# Reshaping a nanobody against an M24-family metallopeptidase

An exposed methionine is the landmark of this site. It sits in a loop of the target, just past an arginine, a proline and a glycine, and offers a greasy, flexible patch among polar neighbors. The target is a metallopeptidase family M24 protein from Alphaproteobacteria, and the sequence used may be only one domain of it. The binder is a nanobody.

Every structure described here is a model, and every verdict on binding is a prediction drawn from that modeled interface, not a measurement.

Target sequence: MTEARPGFGAGEYARRWEALQARMAAAKQDALYAATDHALTELRPGMTAQGAHRLLTDSLRTHGATPCGGRLGHGLGVTLTEWPSCTNRDTTVLRENMVLTLEPGVEIAPGKIMVHEENIVLRADGPELLSPRAPCDLPEIEI

Starting nanobody: EVQLVESGGGVVQPGGSLRLSCVASRITIDDDAMAWYRQTPGNQRDWLATITSGGEAYYADSVKGRFTVSRDNAKNTVYLQMNSLRPEDTALYYCRDFDYHYWGQGTLVTVSS

Predicted starting complex, target first:
């Protein structure tokens, strides 16, 4: 049993910790949504997978979130050898009409990751969503 | 420090032509895609054209057939040839690289009758 500090019980510290974690998770969820919005505006054929990766990671950092995971997106409907991987090392050129998943992630607590996912077709003038934008969901906090 | 420097903007009459240049320094464009954008006051930058490292070009519908993007890797330079200019083409024109997402400072094009 953890001894309470003067002026507060152990349950009060747990509630304060949970509230802080919820606020931090909401801010990171907003950053993920903003980063995917930015990519939906800015992706074009000719950009490399590493260029797309940089687009997402720069946006996350601008919003105060640290990217988690090496891959923030990938191609759909191709073999593993043909799928571009949106990492900082993949020089594959994104082509018109490629089907891609954008899935940036951030760590919200030790061992807990939040990911926002959108599926697109890359048209000459930018991404076309294959489905409605994924809803912005609050992460589950584990203590 | 990486720089993209646009030039070639100016004042032209409707129906006229201009050729914009974008010179890159401290990066090579050889394996990079390069793009042109424009911006009017109070608006977001609008994508106009992309040229891939392999020389394939893509255009926004608003400029297709009037603008041509090209590259000269030996000079580390990208060009935008703008023909049949219209007053609505008046904007600040930027180049951008797609690997690192650097932007130039912009060059002003004014089309007025």
């Amino acid at each position: 049993m953890t001894e309470a500090r003067p002026g507060f019980g152990a349950g009060e510290y747990a509630r304060r910790w949970e509230a802080l974690q919820a606020r931090m998770a909401a801010a990171k969820q907003d950053a993920l949504y903003a980063a995917t919005d930015h990519a939906l505006t800015e992706l074009r054929p000719g950009m490399t997978a590493q260029g797309a990766h940089r687009l997402l990671t720069d946006s996350l950092r601008t919003h105060g979130a640290t990217p988690c995971g090496g891959r923030l997106g990938h191609g759909l409907g191709v073999t593993l050898t043909e799928w571009p991987s949106c990492t900082n090392r993949d020089t594959t050129v994104l082509r018109e009409n490629m089907v891609l998943t954008l899935e940036p992630g951030v760590e919200i607590a030790p061992g807990k990751i939040m990911v926002h996912e959108e599926n697109i077709v890359l048209r000459a003038d930018g991404p076309e969503l294959l489905s409605p934008r994924a809803p912005c969901d609050l992460p589950e906090i584990e203590i | 420090e990486v720089q993209l420097v646009e030039s070639g903007g100016g004042v032209v009459q409707p129906g006229g032509s201009l050729r914009l240049s974008c010179v890159a320094s401290r990066i090579t464009i050889d394996d990079d895609a390069m793009a042109w954008y424009r911006q009017t006051p109070g608006n977001q930058r609008d994508w106009l054209a992309t040229i891939t490292s392999g020389g394939e070009a893509y255009y926004a519908d608003s400029v297709k057939g009037r603008f041509t993007v090209s590259r000269d890797n030996a000079k580390n330079t990208v060009y935008l040839q703008m023909n049949s200019l219209r007053p609505e083409d008046t904007a600040l024109y930027y180049c951008r690289d797609f690997d690192y997402h650097y932007w130039g400072q912009g060059t002003l094009v004014t089309v007025s009758s």

Numbering runs sequentially along each chain, not by an antibody scheme. The methionine is the target's M47, in the loop R44-P45-G46-M47-T48. A helix carrying Q50, G51, R54 and L55 follows it, with E42 on one side and V93 and R95 in a separate loop.

In the starting design, the binder's third CDR covered M47 and the helix. F98 lay against R44, G46 and M47, while H101 packed on M47, R54 and L55 and its side chain hydrogen-bonded to the backbone of G51. D99 bonded to T48 through its side chain and to R54 through its backbone. Y100 also packed on R54, and R96 formed a salt bridge with E42. From the second CDR, E56 paired with R95 and Y58 rested on P45. Framework residue W47 reached R44, A124 and D125.

## Trial 1: Y58R, F98P, Y100F

This trial altered three aromatic residues of the binder: Y58 on the target's P45, F98 on R44, G46 and M47, and Y100 on R54. Versus the starting design, the triple variant was probably the weaker binder, so the start remained the current lead. The new side chains could not be placed with confidence, which leaves no contacts to interpret. One likely contributor is F98P, since proline has no aromatic ring to lay over M47, but the three mutations cannot be separated.

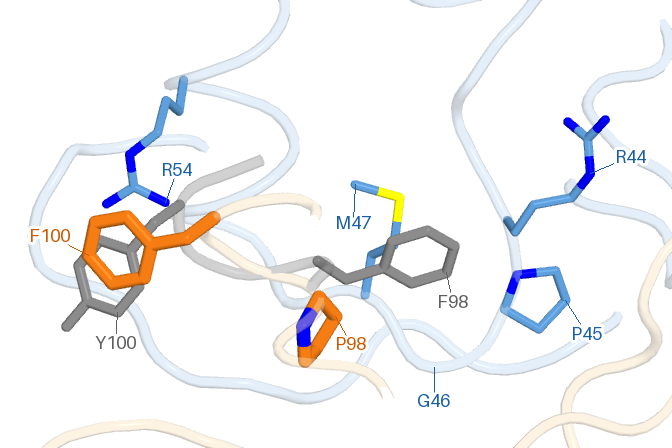
Close-up of F98P and Y100F near target residues R44, P45, G46, M47 and R54, with the old side chains in gray, the new ones in orange and the target's residues in blue. Dashes in these pictures mark polar contacts in a single prediction; the text follows the consensus of the predictions, so the two can differ.

## Trial 2: T28D, A57G, Y58F

Binder residues T28 and A57 had no steady contact with the target, while Y58 packed on P45. Carrying T28D, A57G and Y58F, the binder was predicted to form a far stronger interaction than the starting design, and it became the current lead. F58 now packed on P45, G46, V93 and R95. Nearby, the T50 side chain hydrogen-bonded to the backbone of P45, T52 packed on V93, and H101 added G51, although W47 gave up A124 and D125. D28 and G57 still touched nothing steadily. Losing the tyrosine's polar hydroxyl may have let the ring settle deeper, but the gain belongs to the trio.

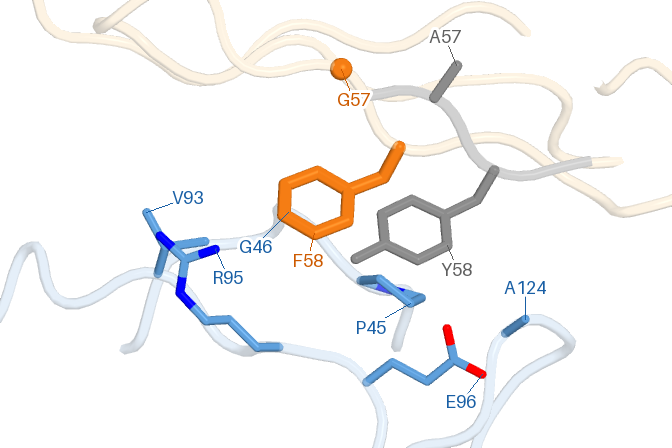
Close-up of Y58F and A57G, with target residues P45, G46, V93, R95, E96 and A124.

## Trial 3: F58N, D99E, Y100W

F58 held its four-residue patch on the target, D99 bonded to T48 and Q50 through its side chain and to R54 through its backbone, and Y100 packed on R54. For the variant with F58N, D99E and Y100W, the predicted verdict was a severely impaired binder, and the current lead stayed in place. The pose shifted. N58 kept only V93, E99 exchanged its former bonds for a salt bridge with R54, and W100 had no steady contact. A plausible factor is that asparagine, small and polar, covers a hydrophobic patch poorly, though all three mutations arrived together.

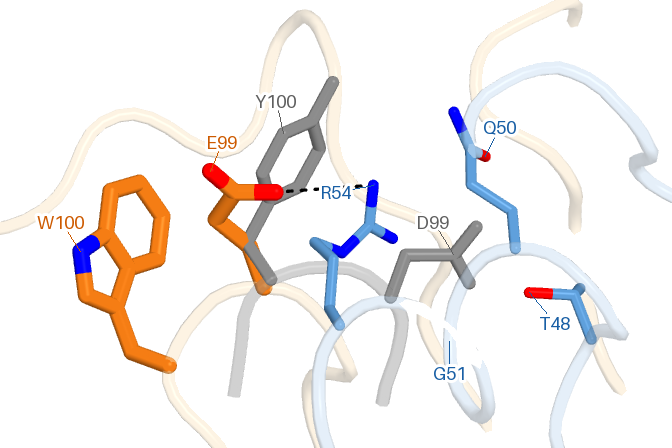
Close-up of D99E and Y100W, with target residues T48, Q50, G51 and R54.

## Trial 4: T52Y, F98G, Y100K

In the current lead, T52 packed on the target's V93, F98 on R44 and M47, and Y100 on R54. Versus that lead, the T52Y, F98G, Y100K variant was probably a much weaker binder and was not carried forward. The model was too uncertain to assign contacts to any of the new residues. Y100K may have hurt by bringing a positive charge toward R54, which is positive itself, but its share of the loss is unknown.

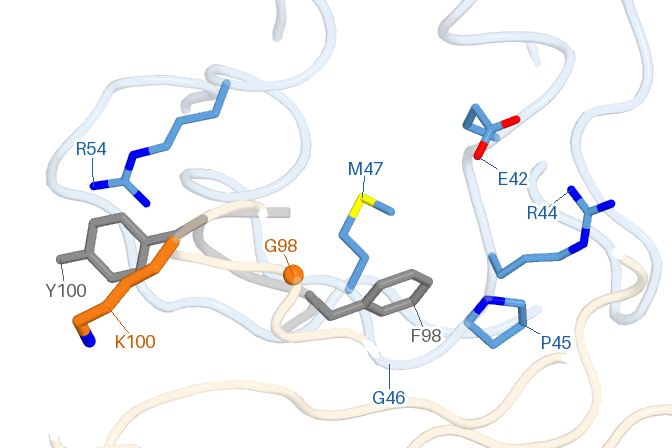
Close-up of F98G and Y100K, with the variant laid onto the earlier design's pose and target residues E42, R44, P45, G46, M47 and R54 drawn.

## Trial 5: R96K, D99T, H101I

These three mutations fell within the third CDR. R96 paired with the target's E42, D99 bonded to T48, Q50 and R54, and H101 packed on M47, G51, R54 and L55 while its side chain bonded to the backbone of G51. Carrying R96K, D99T and H101I, the binder was predicted to interact far more weakly than the current lead, which was kept. No reliable placement emerged for the new side chains. Isoleucine cannot make the hydrogen bond that H101 gave to G51, which probably accounts for part of the drop.

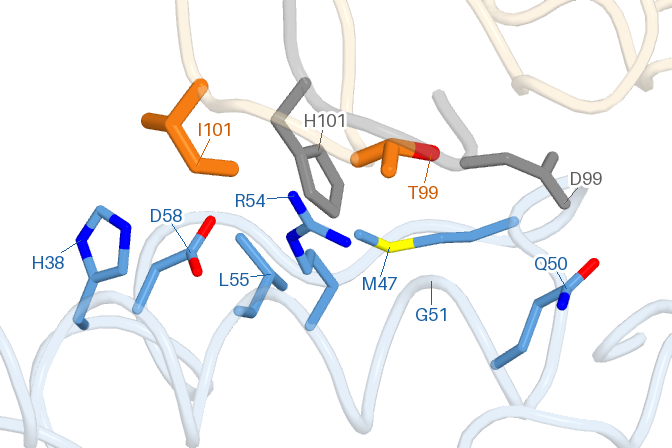
Close-up of H101I and D99T, with target residues H38, M47, Q50, G51, R54, L55 and D58.

## Trial 6: Y100W

Here Y100, packed on the target's R54, was changed alone. The Y100W variant was predicted to be an equivalent binder, about level with the current lead, which was retained. W100 still packed on R54, and the only recorded loss was H101's packing on G51. Tryptophan is also a large aromatic, so it can probably cover the arginine much as tyrosine does. The result also suggests that Y100W alone was not what sank the earlier combination with F58N and D99E.

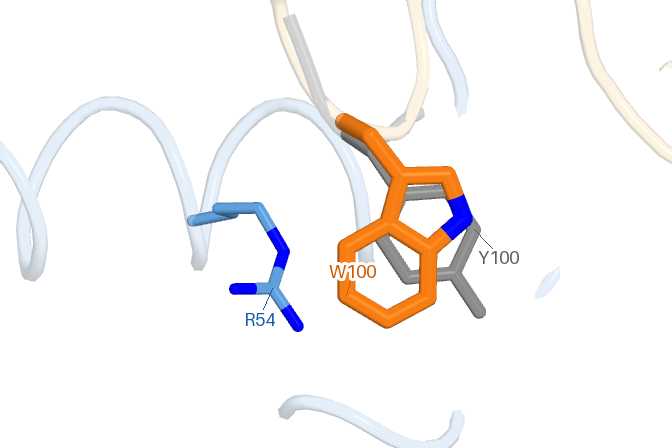
Close-up of Y100W, with target residue R54.

## Trial 7: T50S, T52R, F58V

This set replaced three neighbors in the second CDR: T50, bonded to the backbone of the target's P45 and packed on G46; T52, packed on V93; and F58, spread over P45, G46, V93 and R95. Versus the current lead, the T50S, T52R, F58V variant was probably a far weaker binder, and the lead did not change. Its interface could not be modeled with confidence. Valine is much smaller than phenylalanine and likely leaves part of that patch uncovered, though the other two mutations may matter as much.

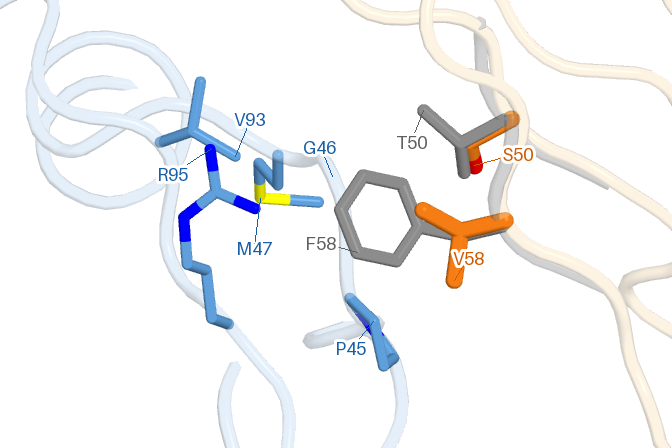
Close-up of F58V and T50S, with the variant laid onto the earlier design's pose and target residues P45, G46, M47, V93 and R95 drawn.

## Trial 8: T50L, F58I, D99H

T50 and F58 again held the P45-G46 side of the site, and D99 held T48, Q50 and R54. Carrying T50L, F58I and D99H, the binder was predicted to bind far more weakly than the current lead, so none of the three was kept. The nanobody adopted a different pose: L50 packed on the target's V99 and L130, I58 on V121, and H99 on S131 and P132. Leucine cannot replace T50's hydrogen bond to P45, which may have loosened the original arrangement.

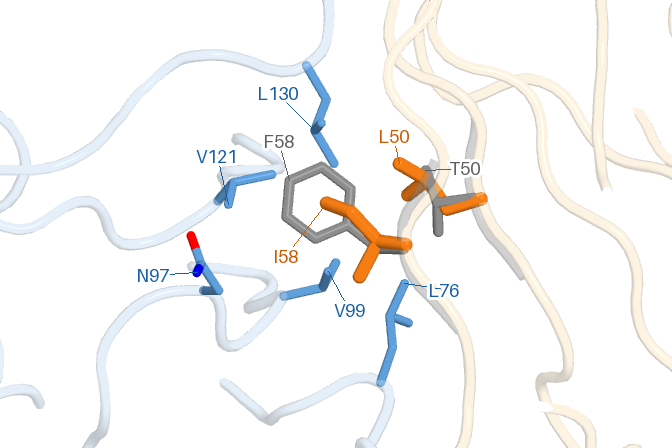
Close-up of F58I and T50L, with the old binder laid onto the new pose and target residues L76, N97, V99, V121 and L130 drawn.

## Trial 9: A33S

A33, in the first CDR, made only marginal contact with the target's G46. For the A33S variant, the predicted verdict was an improved binder, and it became the current lead. The S33 side chain now hydrogen-bonded to the backbone of G46. Because this was a single mutation, the gain can be assigned to it, most likely through the hydroxyl that alanine lacks.

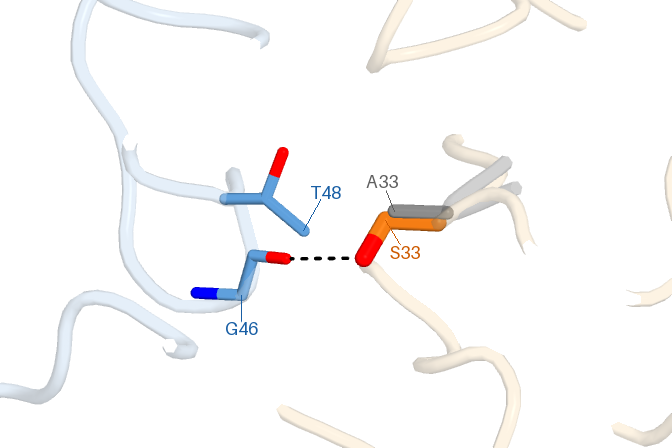
Close-up of A33S, with target residues G46 and T48.

## Trial 10: G54K

G54, in the binder's second CDR, had no steady contact with the target. Versus the current lead, the G54K variant was probably an equally good binder, and the lead stood. K54 made no steady contact either, which fits a position lying outside the working interface.

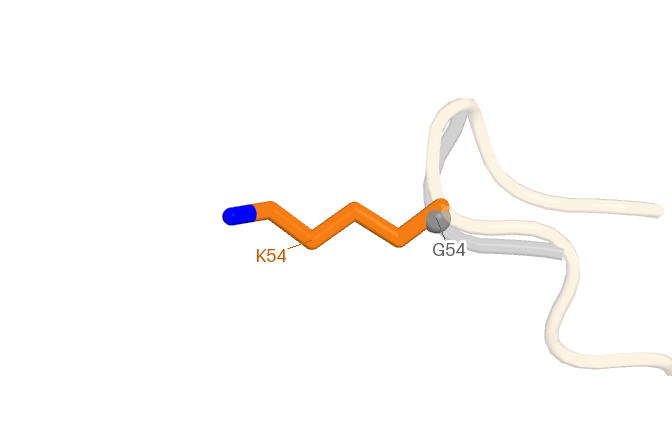
Close-up of G54K, where no target residue is close enough to be drawn.

## Trial 11: D30S, S33T, F58Y

D30 touched nothing steadily, S33 bonded to the backbone of the target's G46, and F58 covered P45, G46, V93 and R95. Carrying D30S, S33T and F58Y, the binder was predicted to interact far more weakly than the current lead, which was kept. Yet T33 preserved the bond to G46, and Y58 still packed on P45, G46 and V93 while hydrogen-bonding to R95. W47 lost P45 and H101 lost G51. Placing a polar hydroxyl in the F58 patch may carry a cost, but these contacts do not explain so large a fall.

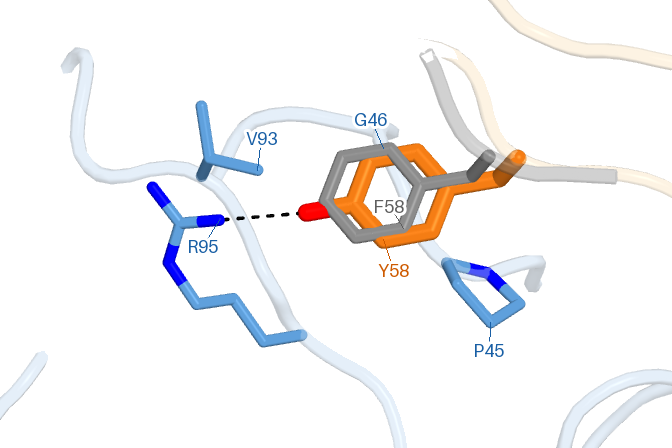
Close-up of F58Y, with target residues P45, G46, V93 and R95.

## Trial 12: T50Q

T50 was mutated alone, putting at stake its side-chain bond to the backbone of the target's P45 and its packing on G46. The T50Q variant was predicted to be a severely impaired binder, and T50 stayed. Q50 had no dependable placement in the model. Glutamine is longer than threonine and probably crowds this close-fitting spot.

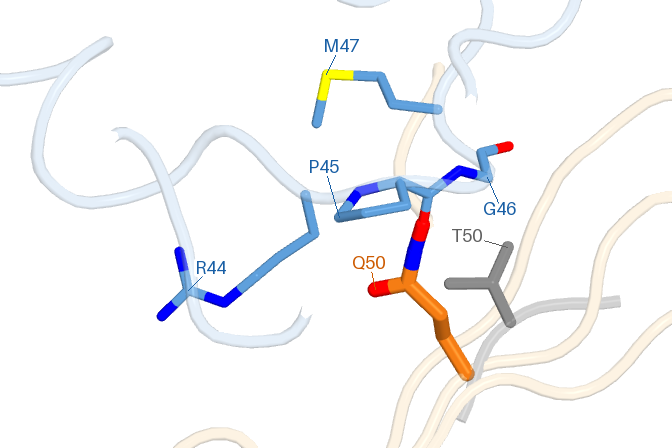
Close-up of T50Q, with target residues R44, P45, G46 and M47.

## Trial 13: F58L

This single mutation tested F58, which packed on the target's P45, G46, V93 and R95. Versus the current lead, the F58L variant was probably the weaker binder, and phenylalanine was retained. L58 kept only P45, although F98 picked up G46. Leucine is hydrophobic but lacks a flat aromatic ring, which likely explains the narrower coverage.

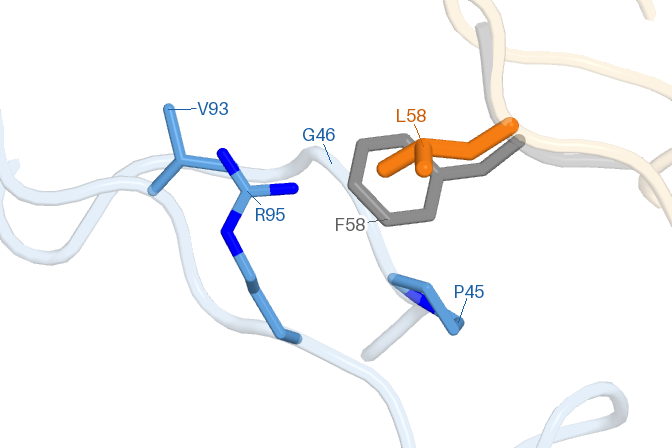
Close-up of F58L, with target residues P45, G46, V93 and R95.

## Trial 14: S33F, F58Y, F98Y

S33 bonded to the backbone of the target's G46, F58 covered the P45-V93 patch, and F98 packed on R44 and M47. Carrying S33F, F58Y and F98Y, the binder was predicted to form a far weaker interaction than the current lead, which remained. No contacts could be assigned with confidence. Phenylalanine at 33 cannot make the serine's hydrogen bond and is far bulkier, a probable part of the problem.

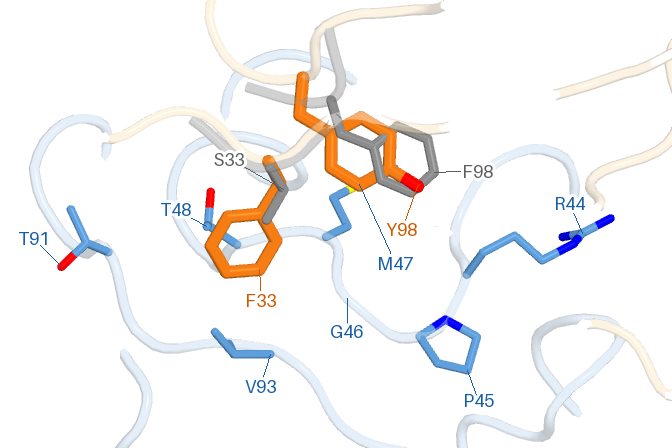
Close-up of F98Y and S33F, with the variant laid onto the earlier design's pose and target residues R44, P45, G46, M47, T48, T91 and V93 drawn.

## Trial 15: T50I, R96N, F98S

T50 held the target's P45 and G46, R96 paired with E42, and F98 packed on R44 and M47. For the T50I, R96N, F98S variant, the predicted verdict was an impaired binder, and the current lead was unchanged. I50 packed on G46 and M47 but lost the bond to P45, N96 made no steady contact, and S98 only grazed M47 and G51. W47, F58 and H101 each lost a contact as well. Neutral asparagine cannot form a salt bridge with E42, one likely cause among several.

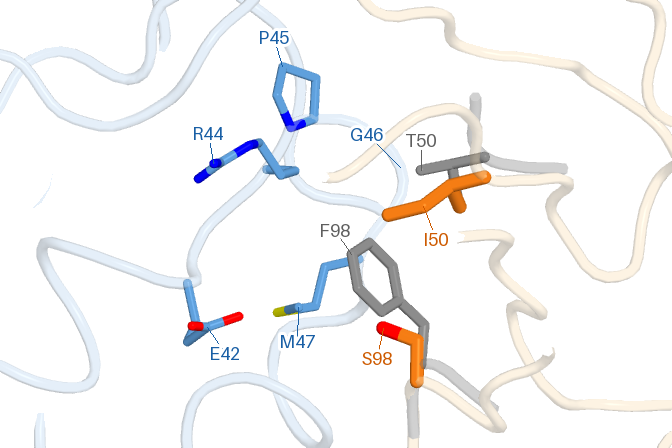
Close-up of T50I and F98S, with target residues E42, R44, P45, G46 and M47.

## The final design

The best design overall was the A33S variant, which differs from the start by T28D, A33S, A57G and Y58F. It is predicted to bind far more strongly than the starting nanobody, with moderate confidence in the modeled interface.

Final nanobody: EVQLVESGGGVVQPGGSLRLSCVASRIDIDDDSMAWYRQTPGNQRDWLATITSGGEGFYADSVKGRFTVSRDNAKNTVYLQMNSLRPEDTALYYCRDFDYHYWGQGTLVTVSS

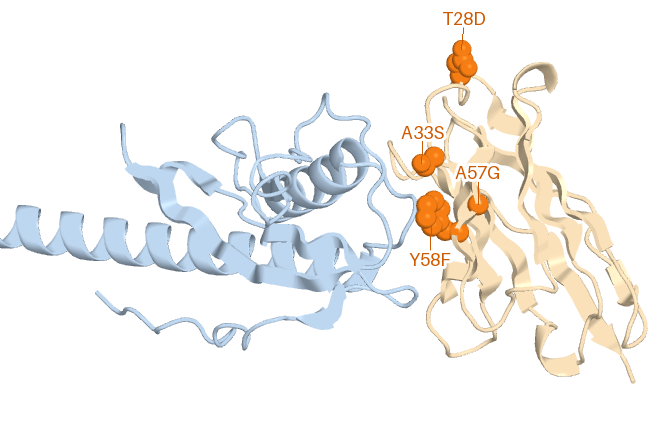
The whole final complex, with the target in pale blue, the binder in pale orange and the side chains that differ from the start shown as orange spheres.

## What this target wants from a binder

The predictions favor phenylalanine at binder position 58, against the target's P45, G46, V93 and R95. Leucine alone was weaker there, and asparagine, valine, isoleucine and tyrosine all appeared in weaker combinations. Next to it, position 50 favors threonine, small and able to bond to the P45 backbone. Glutamine alone was costly, while serine, leucine and isoleucine failed only in company. Position 33 favors a small hydroxyl side chain facing G46: serine helped by itself, and threonine kept the bond but came in a losing set.

In the third CDR, the evidence is less direct. An aromatic at 98 over R44 and M47, an arginine at 96 for E42, an aspartate at 99 for T48 and the helix, and a histidine at 101 for G51 all look worth keeping, since every set that replaced them was predicted to be weaker. None was tested alone. Position 100 needs a large aromatic over R54, and tyrosine and tryptophan appear interchangeable. E56, paired with R95, and W47 were never mutated, so their importance is only inferred from their contacts.

What to avoid, on these predictions, is a long side chain at 50, a non-aromatic one at 58 and, more tentatively, a positive charge facing R54. Position 54 tolerated lysine without gain, so it offers freedom but little leverage.